The starting design was a 63-residue minibinder, with a helix and three strands, set against a helix-hairpin-helix domain-containing protein from Nannocystis.

Target sequence: MIAALVVALVAWLRPTAPELLVYTACDFAVEVDGVLRCDDEAPRDLAALCGVGSPSLALSHGDAVTRATLCAEATPGPGANGWGRMRGEDLEALAIPVDLNRASASELESLPGIGPELARRIVEGRPYATVDDLDRVRGIGPTRLTAVRPRARVEISGQEP

Starting binder: QYYKGLPISKELFDEMVSIIKNSKHPKKLWKFKKDHENKKGEIQKVKVFMYLRNGEPKFKVEV

The two are predicted to dock like this:
């Protein structure tokens, strides 16, 4: 009798107190039409994004795509209409490394202290053999270089970080 | 019942922020999921995507 009453009371109180919060870090993320998709919810290629018959071109961690525009593109590739990168603050939050020789100007702007003008100068000064070669770019002094170094890389073979 | 437009309590929101801050990867994006009972008594799944920008939580919700 007493055990049955206790079980009934606990059942009535149960759902609101011990709510399970399920959480996980996001290791692969793509922004689709302004909505962030993470891990198994993120399309990994154009076939997953646009459907059967689309090329199996891979999406990259940190990409931002507009489905209607990209899926209608006749010759899709990275940098095509509707295939860009997330905003700089999102790239920074995801700690995505920026390749000084290959990144777009907008991706370079995700680097601390690097605005549109400095990003333009970085592009104009390519190629760089090391991250420290950025010191030759007008406006990039020691303070800025130190801030940029943890997020910057120079990829020589495409296989090395 | 609703905090910052989310169907979650302030206490749960602060817990989400604390989980990110105290994790091994405080600069990553985090996905949180929980069930929420709406005013009609219906259970709906709430997803919150949260990251910290300069220590400040930024978030989006999907219901």
């Amino acid at each position: 009798m007493i055990a049955a009453l206790v079980v009934a009371l606990v059942a009535w109180l149960r759902p609101t107190a011990p709510e399970l919060l399920v959480y996980t870090a996001c290791d692969f993320a793509v922004e689709v039409d302004g909505v962030l998709r993470c891990d198994d919810e993120a399309p990994r290629d154009l076939a997953a994004l646009c459907g059967v018959g689309s090329p199996s071109l891979a999406l990259s961690h940190g990409d931002a795509v507009t489905r209607a525009t990209l899926c209608a593109e006749a010759t899709p590739g990275p940098g095509a209409n509707g295939w860009g990168r997330m905003r700089g603050e999102d790239l920074e939050a995801l700690a995505i490394p920026v390749d000084l020789n290959r990144a777009s100007a907008s991706e370079l702007e995700s680097l601390p202290g690097i605005g549109p003008e400095l990003a333009r100068r970085i592009v104009e000064g390519r190629p760089y053999a090391t991250v420290d070669d950025l010191d030759r770019v007008r406006g990039i002094g020691p303070t800025r270089l130190t801030a940029v170094r943890p997020r910057a890389r120079v990829e020589i073979s495409g296989q090395e970080p | 019942q609703y905090y910052k437009g989310l169907p979650i309590s302030k206490e749960l929101f602060d817990e989400m922020v604390s989980i990110i801050k105290n994790s091994k990867h405080p600069k990553k994006l985090w996905k949180f999921k929980k069930d929420h009972e709406n005013k009609k008594g219906e259970i709906q799944k709430v997803k919150v995507f949260m990251y910290l920008r300069n220590g400040e939580p930024k978030f989006k919700v999907e219901v």

All structures and binding effects reported here were predicted, and none were measured.

The binder's first strand and the loop before it ran alongside target Val22 to Cys26, joined by backbone hydrogen bonds. Its helix rested on target Leu21 and Tyr23, while its other strands reached target Arg37, Glu41 and the helix around Asp90. Each mutant was compared with the baseline, the best design up to that point.

## Mutant 1: position 29

Changing binder leucine 29 to tyrosine was predicted to be strongly deleterious. This loop residue had hydrogen-bonded to the backbone of target Cys26 and nestled against Cys26, Leu36 and Leu94. The mutant could not be placed reliably, perhaps because a hydroxyl suited that greasy patch poorly.

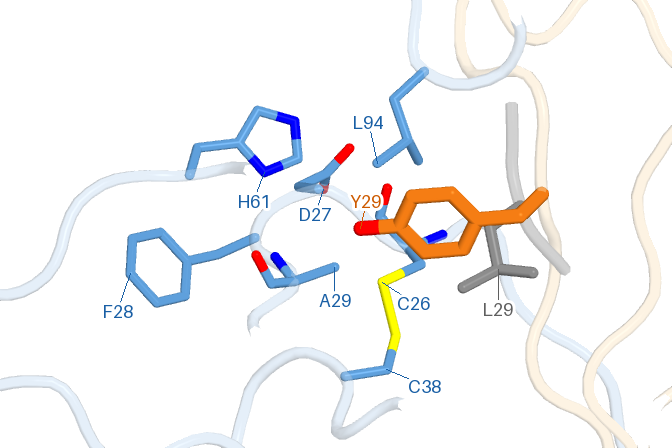
Leucine 29 to tyrosine, overlaid on the baseline pose near target Cys26 and Leu94, with the old side chain gray, the new one orange and target residues blue. Each close-up shows one of several predicted models, with close polar atoms joined by dashes; the text follows the consensus of the predictions, so the two can differ.

## Mutant 2: positions 30, 31, 32 and 62

With tryptophan 30 to leucine, lysine 31 to phenylalanine, phenylalanine 32 to glutamate and glutamate 62 to aspartate, predicted binding was far weaker. The two original aromatics had covered target Leu21 and Tyr23 to Ala25, while Lys31 and Glu62 had formed salt bridges with target Glu41 and Arg37. No dependable pose emerged, and the blame could not be divided.

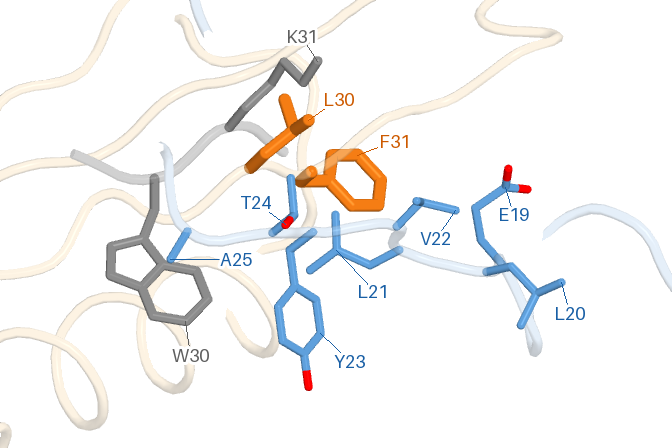
Tryptophan 30 to leucine and lysine 31 to phenylalanine, overlaid on the baseline pose along target Leu21 to Ala25.

## Mutant 3: position 32

Phenylalanine 32 to arginine, on its own, was far inferior by the score. The ring had lain against target Leu21 and Tyr23, and without it the binder's placement became uncertain. That nonpolar surface probably offered little to a charged side chain.

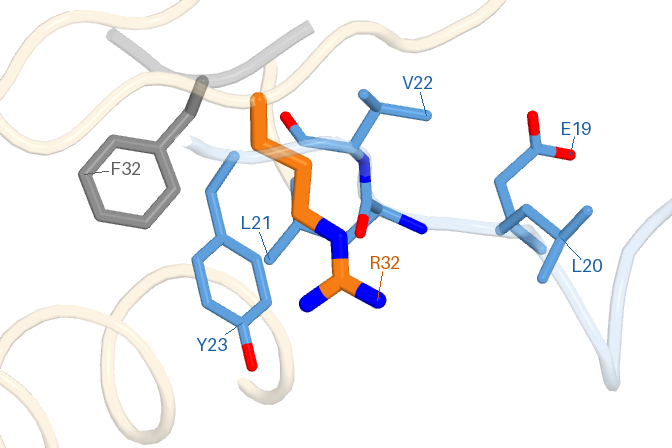
Phenylalanine 32 to arginine, overlaid on the baseline pose beside target Leu21 and Tyr23.

## Mutant 4: position 29

Leucine 29 to tryptophan was predicted to be neutral, and the baseline stayed. Tryptophan kept the backbone bond and the packing against target Cys26, Leu36 and Leu94. Bulk alone therefore seemed an unlikely explanation for the tyrosine result.

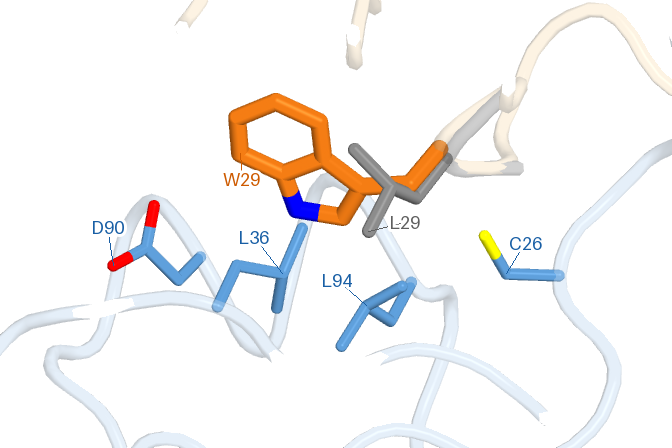
Leucine 29 to tryptophan among target Cys26, Leu36 and Leu94.

## Mutant 5: position 16

Predicted binding fell sharply with methionine 16 to arginine. Methionine had reached from the binder's helix to target Leu21, and the mutant had no trustworthy pose. As at position 32, a charge may have been unwelcome beside this leucine.

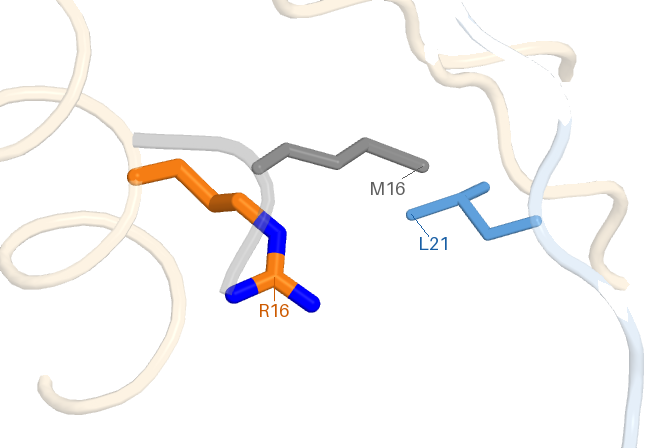
Methionine 16 to arginine, overlaid on the baseline pose near target Leu21.

## Mutant 6: position 58

Lysine 58 to isoleucine was predicted to be beneficial and became the baseline. Neither side chain, on the binder's third strand, touched the target consistently, so contacts did not explain the gain. Isoleucine's preference for strands may have steadied the fold.

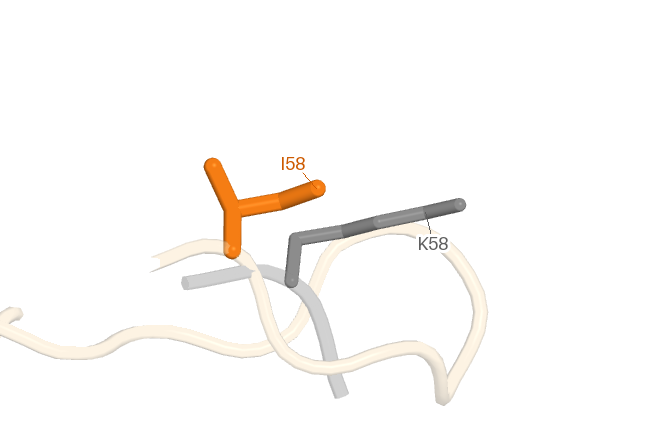
Lysine 58 to isoleucine, with no target residue close enough to draw.

## Mutant 7: positions 35 and 51

Aspartate 35 to lysine with tyrosine 51 to asparagine was far inferior by the score. Position 35 only grazed the target in either form. Tyr51, on the second strand, had hydrogen-bonded to target Asp90 and packed against Leu36, Ala93 and Leu94, whereas the shorter asparagine hardly reached the surface. The binder shifted, making new contacts with target Glu92 and Ala93 but losing the one between its Leu29 and target Leu36. Losing the ring was the likelier cause.

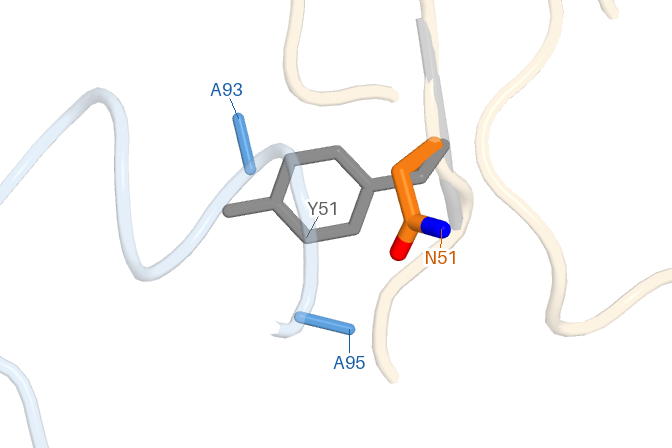
Tyrosine 51 to asparagine near target Ala93 and Ala95, with the old binder overlaid on the new pose.

## Mutant 8: positions 28 and 52

Lysine 28 to isoleucine plus leucine 52 to isoleucine gave much weaker predicted binding. Lys28 had leaned on target Ala25 and paired with Asp27, while Leu52 merely brushed Ala93. The mutant found no convincing pose, possibly for want of that salt bridge, though neither mutation was tested alone.

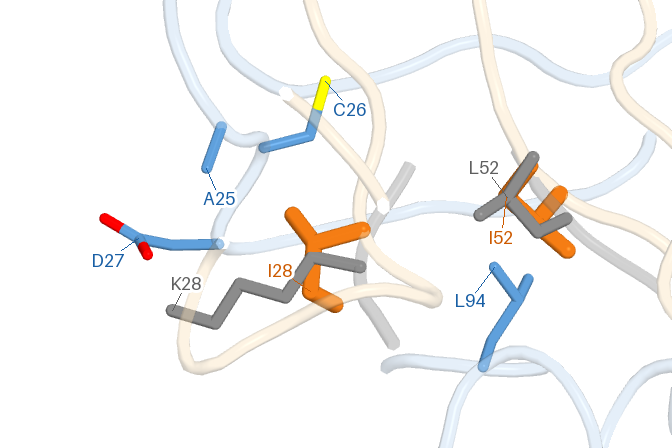
Lysine 28 to isoleucine and leucine 52 to isoleucine, overlaid on the baseline pose, with target Ala25, Asp27 and Leu94.

## Mutant 9: positions 15 and 36

Glutamate 15 to valine with histidine 36 to valine was superior by the score, and both were carried forward. Helix position 15 still only skimmed target Leu21, and strand position 36 made no lasting contact. Elsewhere, binder Lys27 gained a hydrogen bond to the backbone of target Glu92 and packed against Ala93, so the benefit may have been indirect.

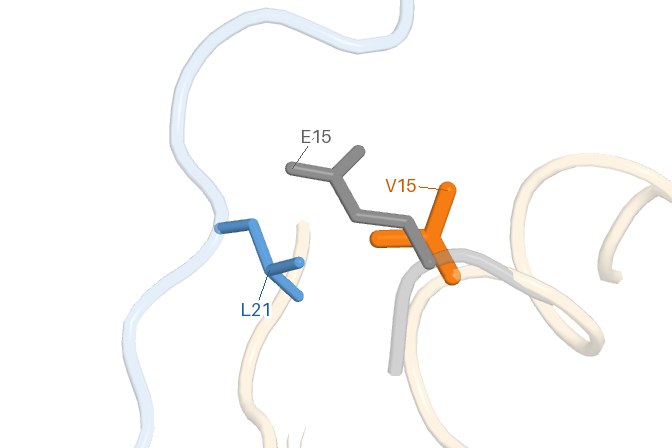
Glutamate 15 to valine beside target Leu21.

## Mutant 10: positions 34 and 59

Lysine 34 to phenylalanine with phenylalanine 59 to leucine was predicted to be deleterious. Phe34 settled against target Leu21, which lysine had only brushed, but binder Lys31 stopped packing against target Glu41. Position 59 had no stable target contact either way, so any cost there may have lain within the binder.

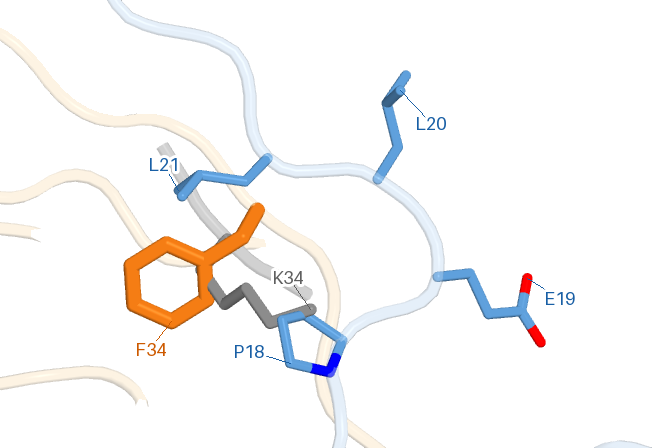
Lysine 34 to phenylalanine beside target Pro18 to Leu21.

## Mutant 11: positions 34, 37, 53 and 62

Combining lysine 34 to leucine, glutamate 37 to aspartate, arginine 53 to lysine and glutamate 62 to asparagine made predicted binding far weaker. Arg53 had bridged to target Glu89 and Asp90, but lysine paired with Glu92 instead. Uncharged Asn62 gave up the salt bridge with target Arg37 for contacts with Leu36. Binder Leu34 met target Leu20, binder Asp37 grazed target Ala17, and Lys27 lost its recent contacts. The disrupted charge pairs plausibly outweighed the new packing.

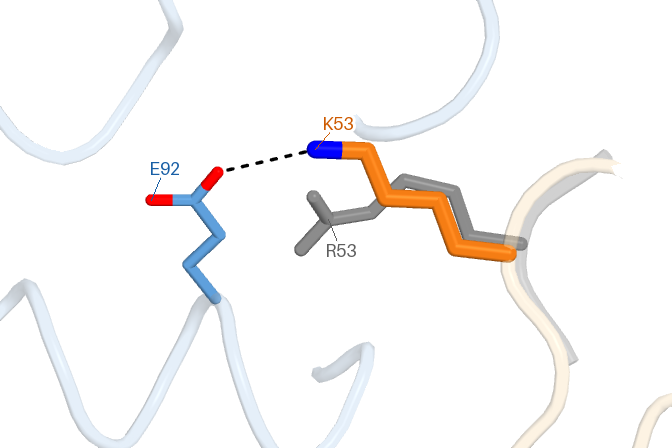
Arginine 53 to lysine near target Glu92, with the old binder overlaid on the new pose.

## Mutant 12: positions 12, 30, 34 and 49

Leucine 12 to valine, tryptophan 30 to tyrosine, lysine 34 to phenylalanine and phenylalanine 49 to asparagine were together inferior by the score. Tyr30 still covered target Tyr23 to Ala25, and Phe34 reached Leu21. However, the smaller Val12 let go of target Leu21, Asn49 left Cys38, and binder Lys31 packed less closely. The thinner packing may have been responsible.

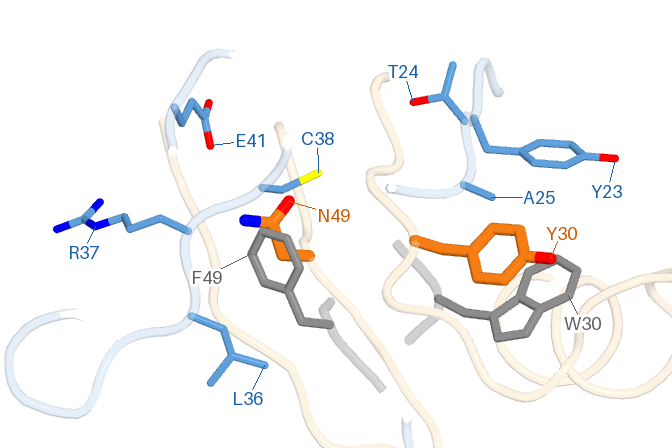
Tryptophan 30 to tyrosine and phenylalanine 49 to asparagine, with target Tyr23 to Ala25, Leu36 and Cys38.

## Mutant 13: positions 29, 30, 33 and 34

Predicted binding was weaker with leucine 29 to alanine, tryptophan 30 to tyrosine, lysine 33 to tyrosine and lysine 34 to phenylalanine. The backbone bonds survived, and Tyr30 and Phe34 sat as in the previous mutant. But Ala29 fell short of target Leu36, and Tyr33 traded a salt bridge with target Glu41 for packing against Val22. Either loss could have contributed.

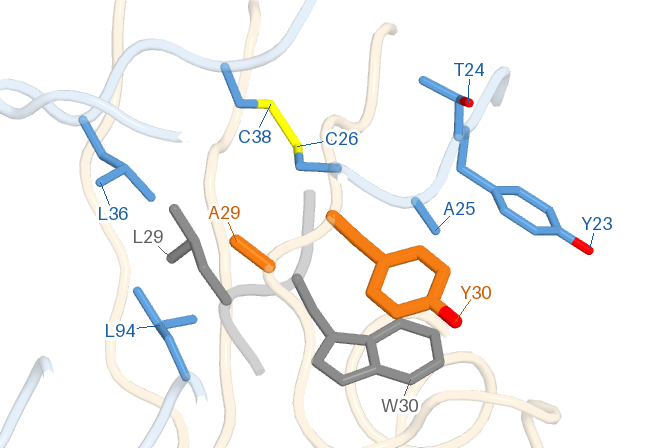
Leucine 29 to alanine and tryptophan 30 to tyrosine, with target Tyr23 to Cys26 and Leu36.

## Mutant 14: positions 31 and 49

Lysine 31 to leucine with phenylalanine 49 to threonine was predicted to be strongly deleterious. Leu31 kept the backbone bond to target Thr24 and the contact with Cys38, but could not form a salt bridge with Glu41. Thr49 touched target Leu36 instead of Cys38. In the binder's loop, Lys27 lost target Glu92 and Ala93, and Lys28 moved from Ala25 to Leu94.

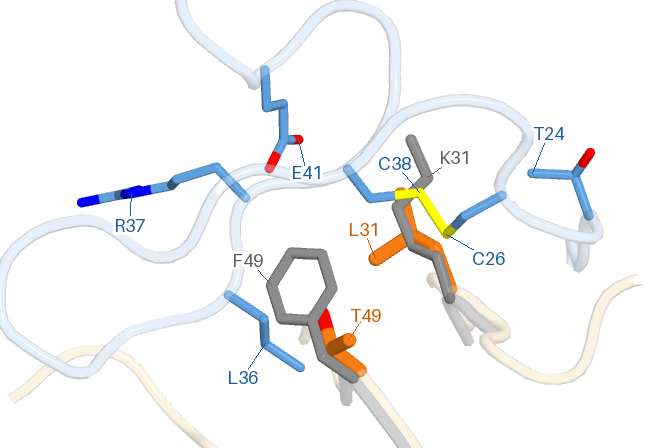
Lysine 31 to leucine and phenylalanine 49 to threonine near target Thr24, Leu36, Cys38 and Glu41.

## Mutant 15: positions 31, 34, 36 and 49

Lysine 31 to leucine, lysine 34 to phenylalanine, valine 36 back to histidine and phenylalanine 49 to threonine were jointly superior by the score, and all entered the baseline. Leu31 behaved as before, Thr49 just skimmed target Leu36, and His36 made no steady contact. This time Phe34 packed against target Leu21 and the loop's contacts held. Only positions 34 and 36 differed from the previous mutant, so one or both accounted for the reversal. Phe34 was the more obvious candidate, although it had also appeared in three inferior mutants.

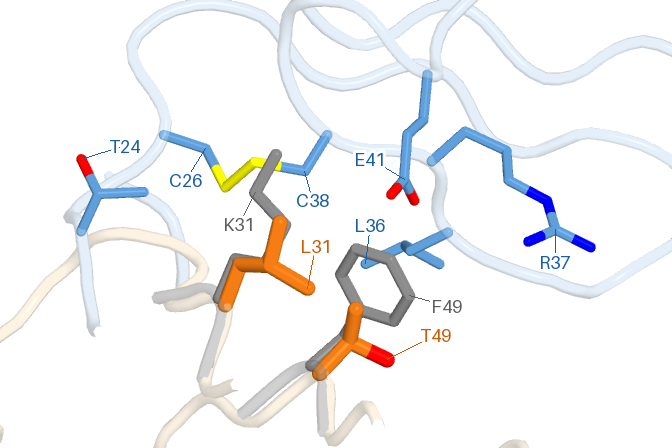
Lysine 31 to leucine and phenylalanine 49 to threonine, with target Thr24, Cys26, Leu36 and Cys38.

## Mutant 16: positions 32 and 47

Phenylalanine 32 to leucine with lysine 47 to serine left predicted binding far weaker, with no credible pose. The mutations removed both the ring against target Leu21 and Tyr23 and a salt bridge with target Glu41. Leucine's hydrophobicity may not have been enough, but the two losses were not separated.

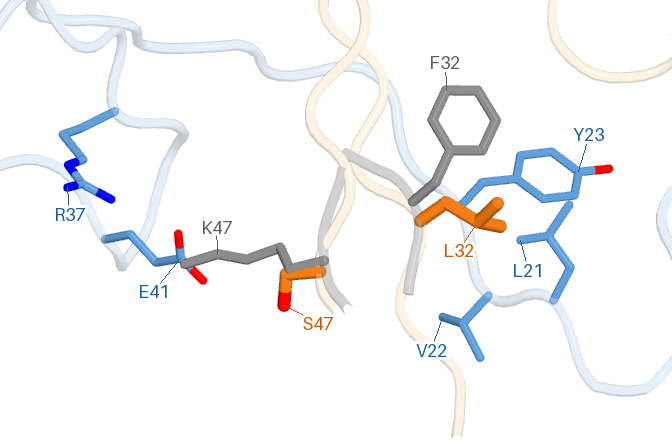
Phenylalanine 32 to leucine and lysine 47 to serine, overlaid on the baseline pose near target Leu21, Tyr23 and Glu41.

## What the target wants

Mutant 15 was the best design, far superior to the start by the score and with a confidently modelled interface. It carried Val15, Leu31, Phe34, Thr49 and Ile58.

Final binder: QYYKGLPISKELFDVMVSIIKNSKHPKKLWLFKFDHENKKGEIQKVKVTMYLRNGEPIFKVEV

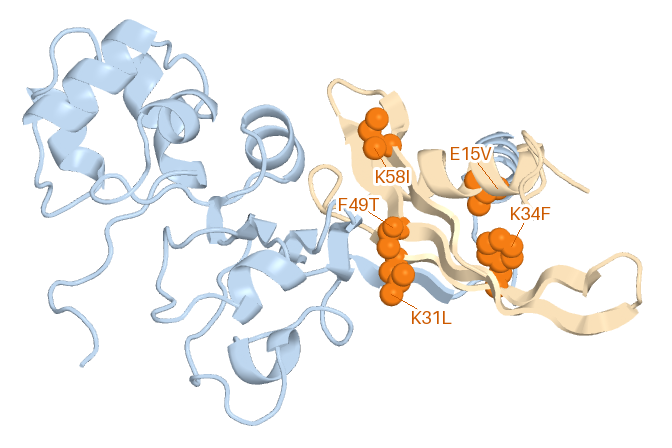
The final complex, with the target pale blue, the binder pale orange and side chains that differ from the start as orange spheres.

The predictions favored a binder strand paired with target Val22 to Cys26 through the backbones of positions 29, 31 and 33. They favored nonpolar cover for target Leu21 and Tyr23, supplied by binder Leu12, Ile19, Trp30, Phe32 and, in the right combination, Phe34. Position 29 suited leucine or tryptophan, and Tyr51 offered both a ring for packing and a hydrogen bond to target Asp90.

Around that core, the favored design kept complementary charges: binder Lys28 with target Asp27, Lys33 and Lys47 with Glu41, Arg53 with Asp90, and Glu62 with Arg37. Binder Lys27 also reached the backbone of target Glu92. The evidence for these came from combined mutations, and the salt bridge at position 31 could be spared in one setting.

The predictions argued most clearly against arginine at binder positions 16 and 32 and tyrosine at 29, and more tentatively against any replacement of Phe32 or a smaller side chain at 51.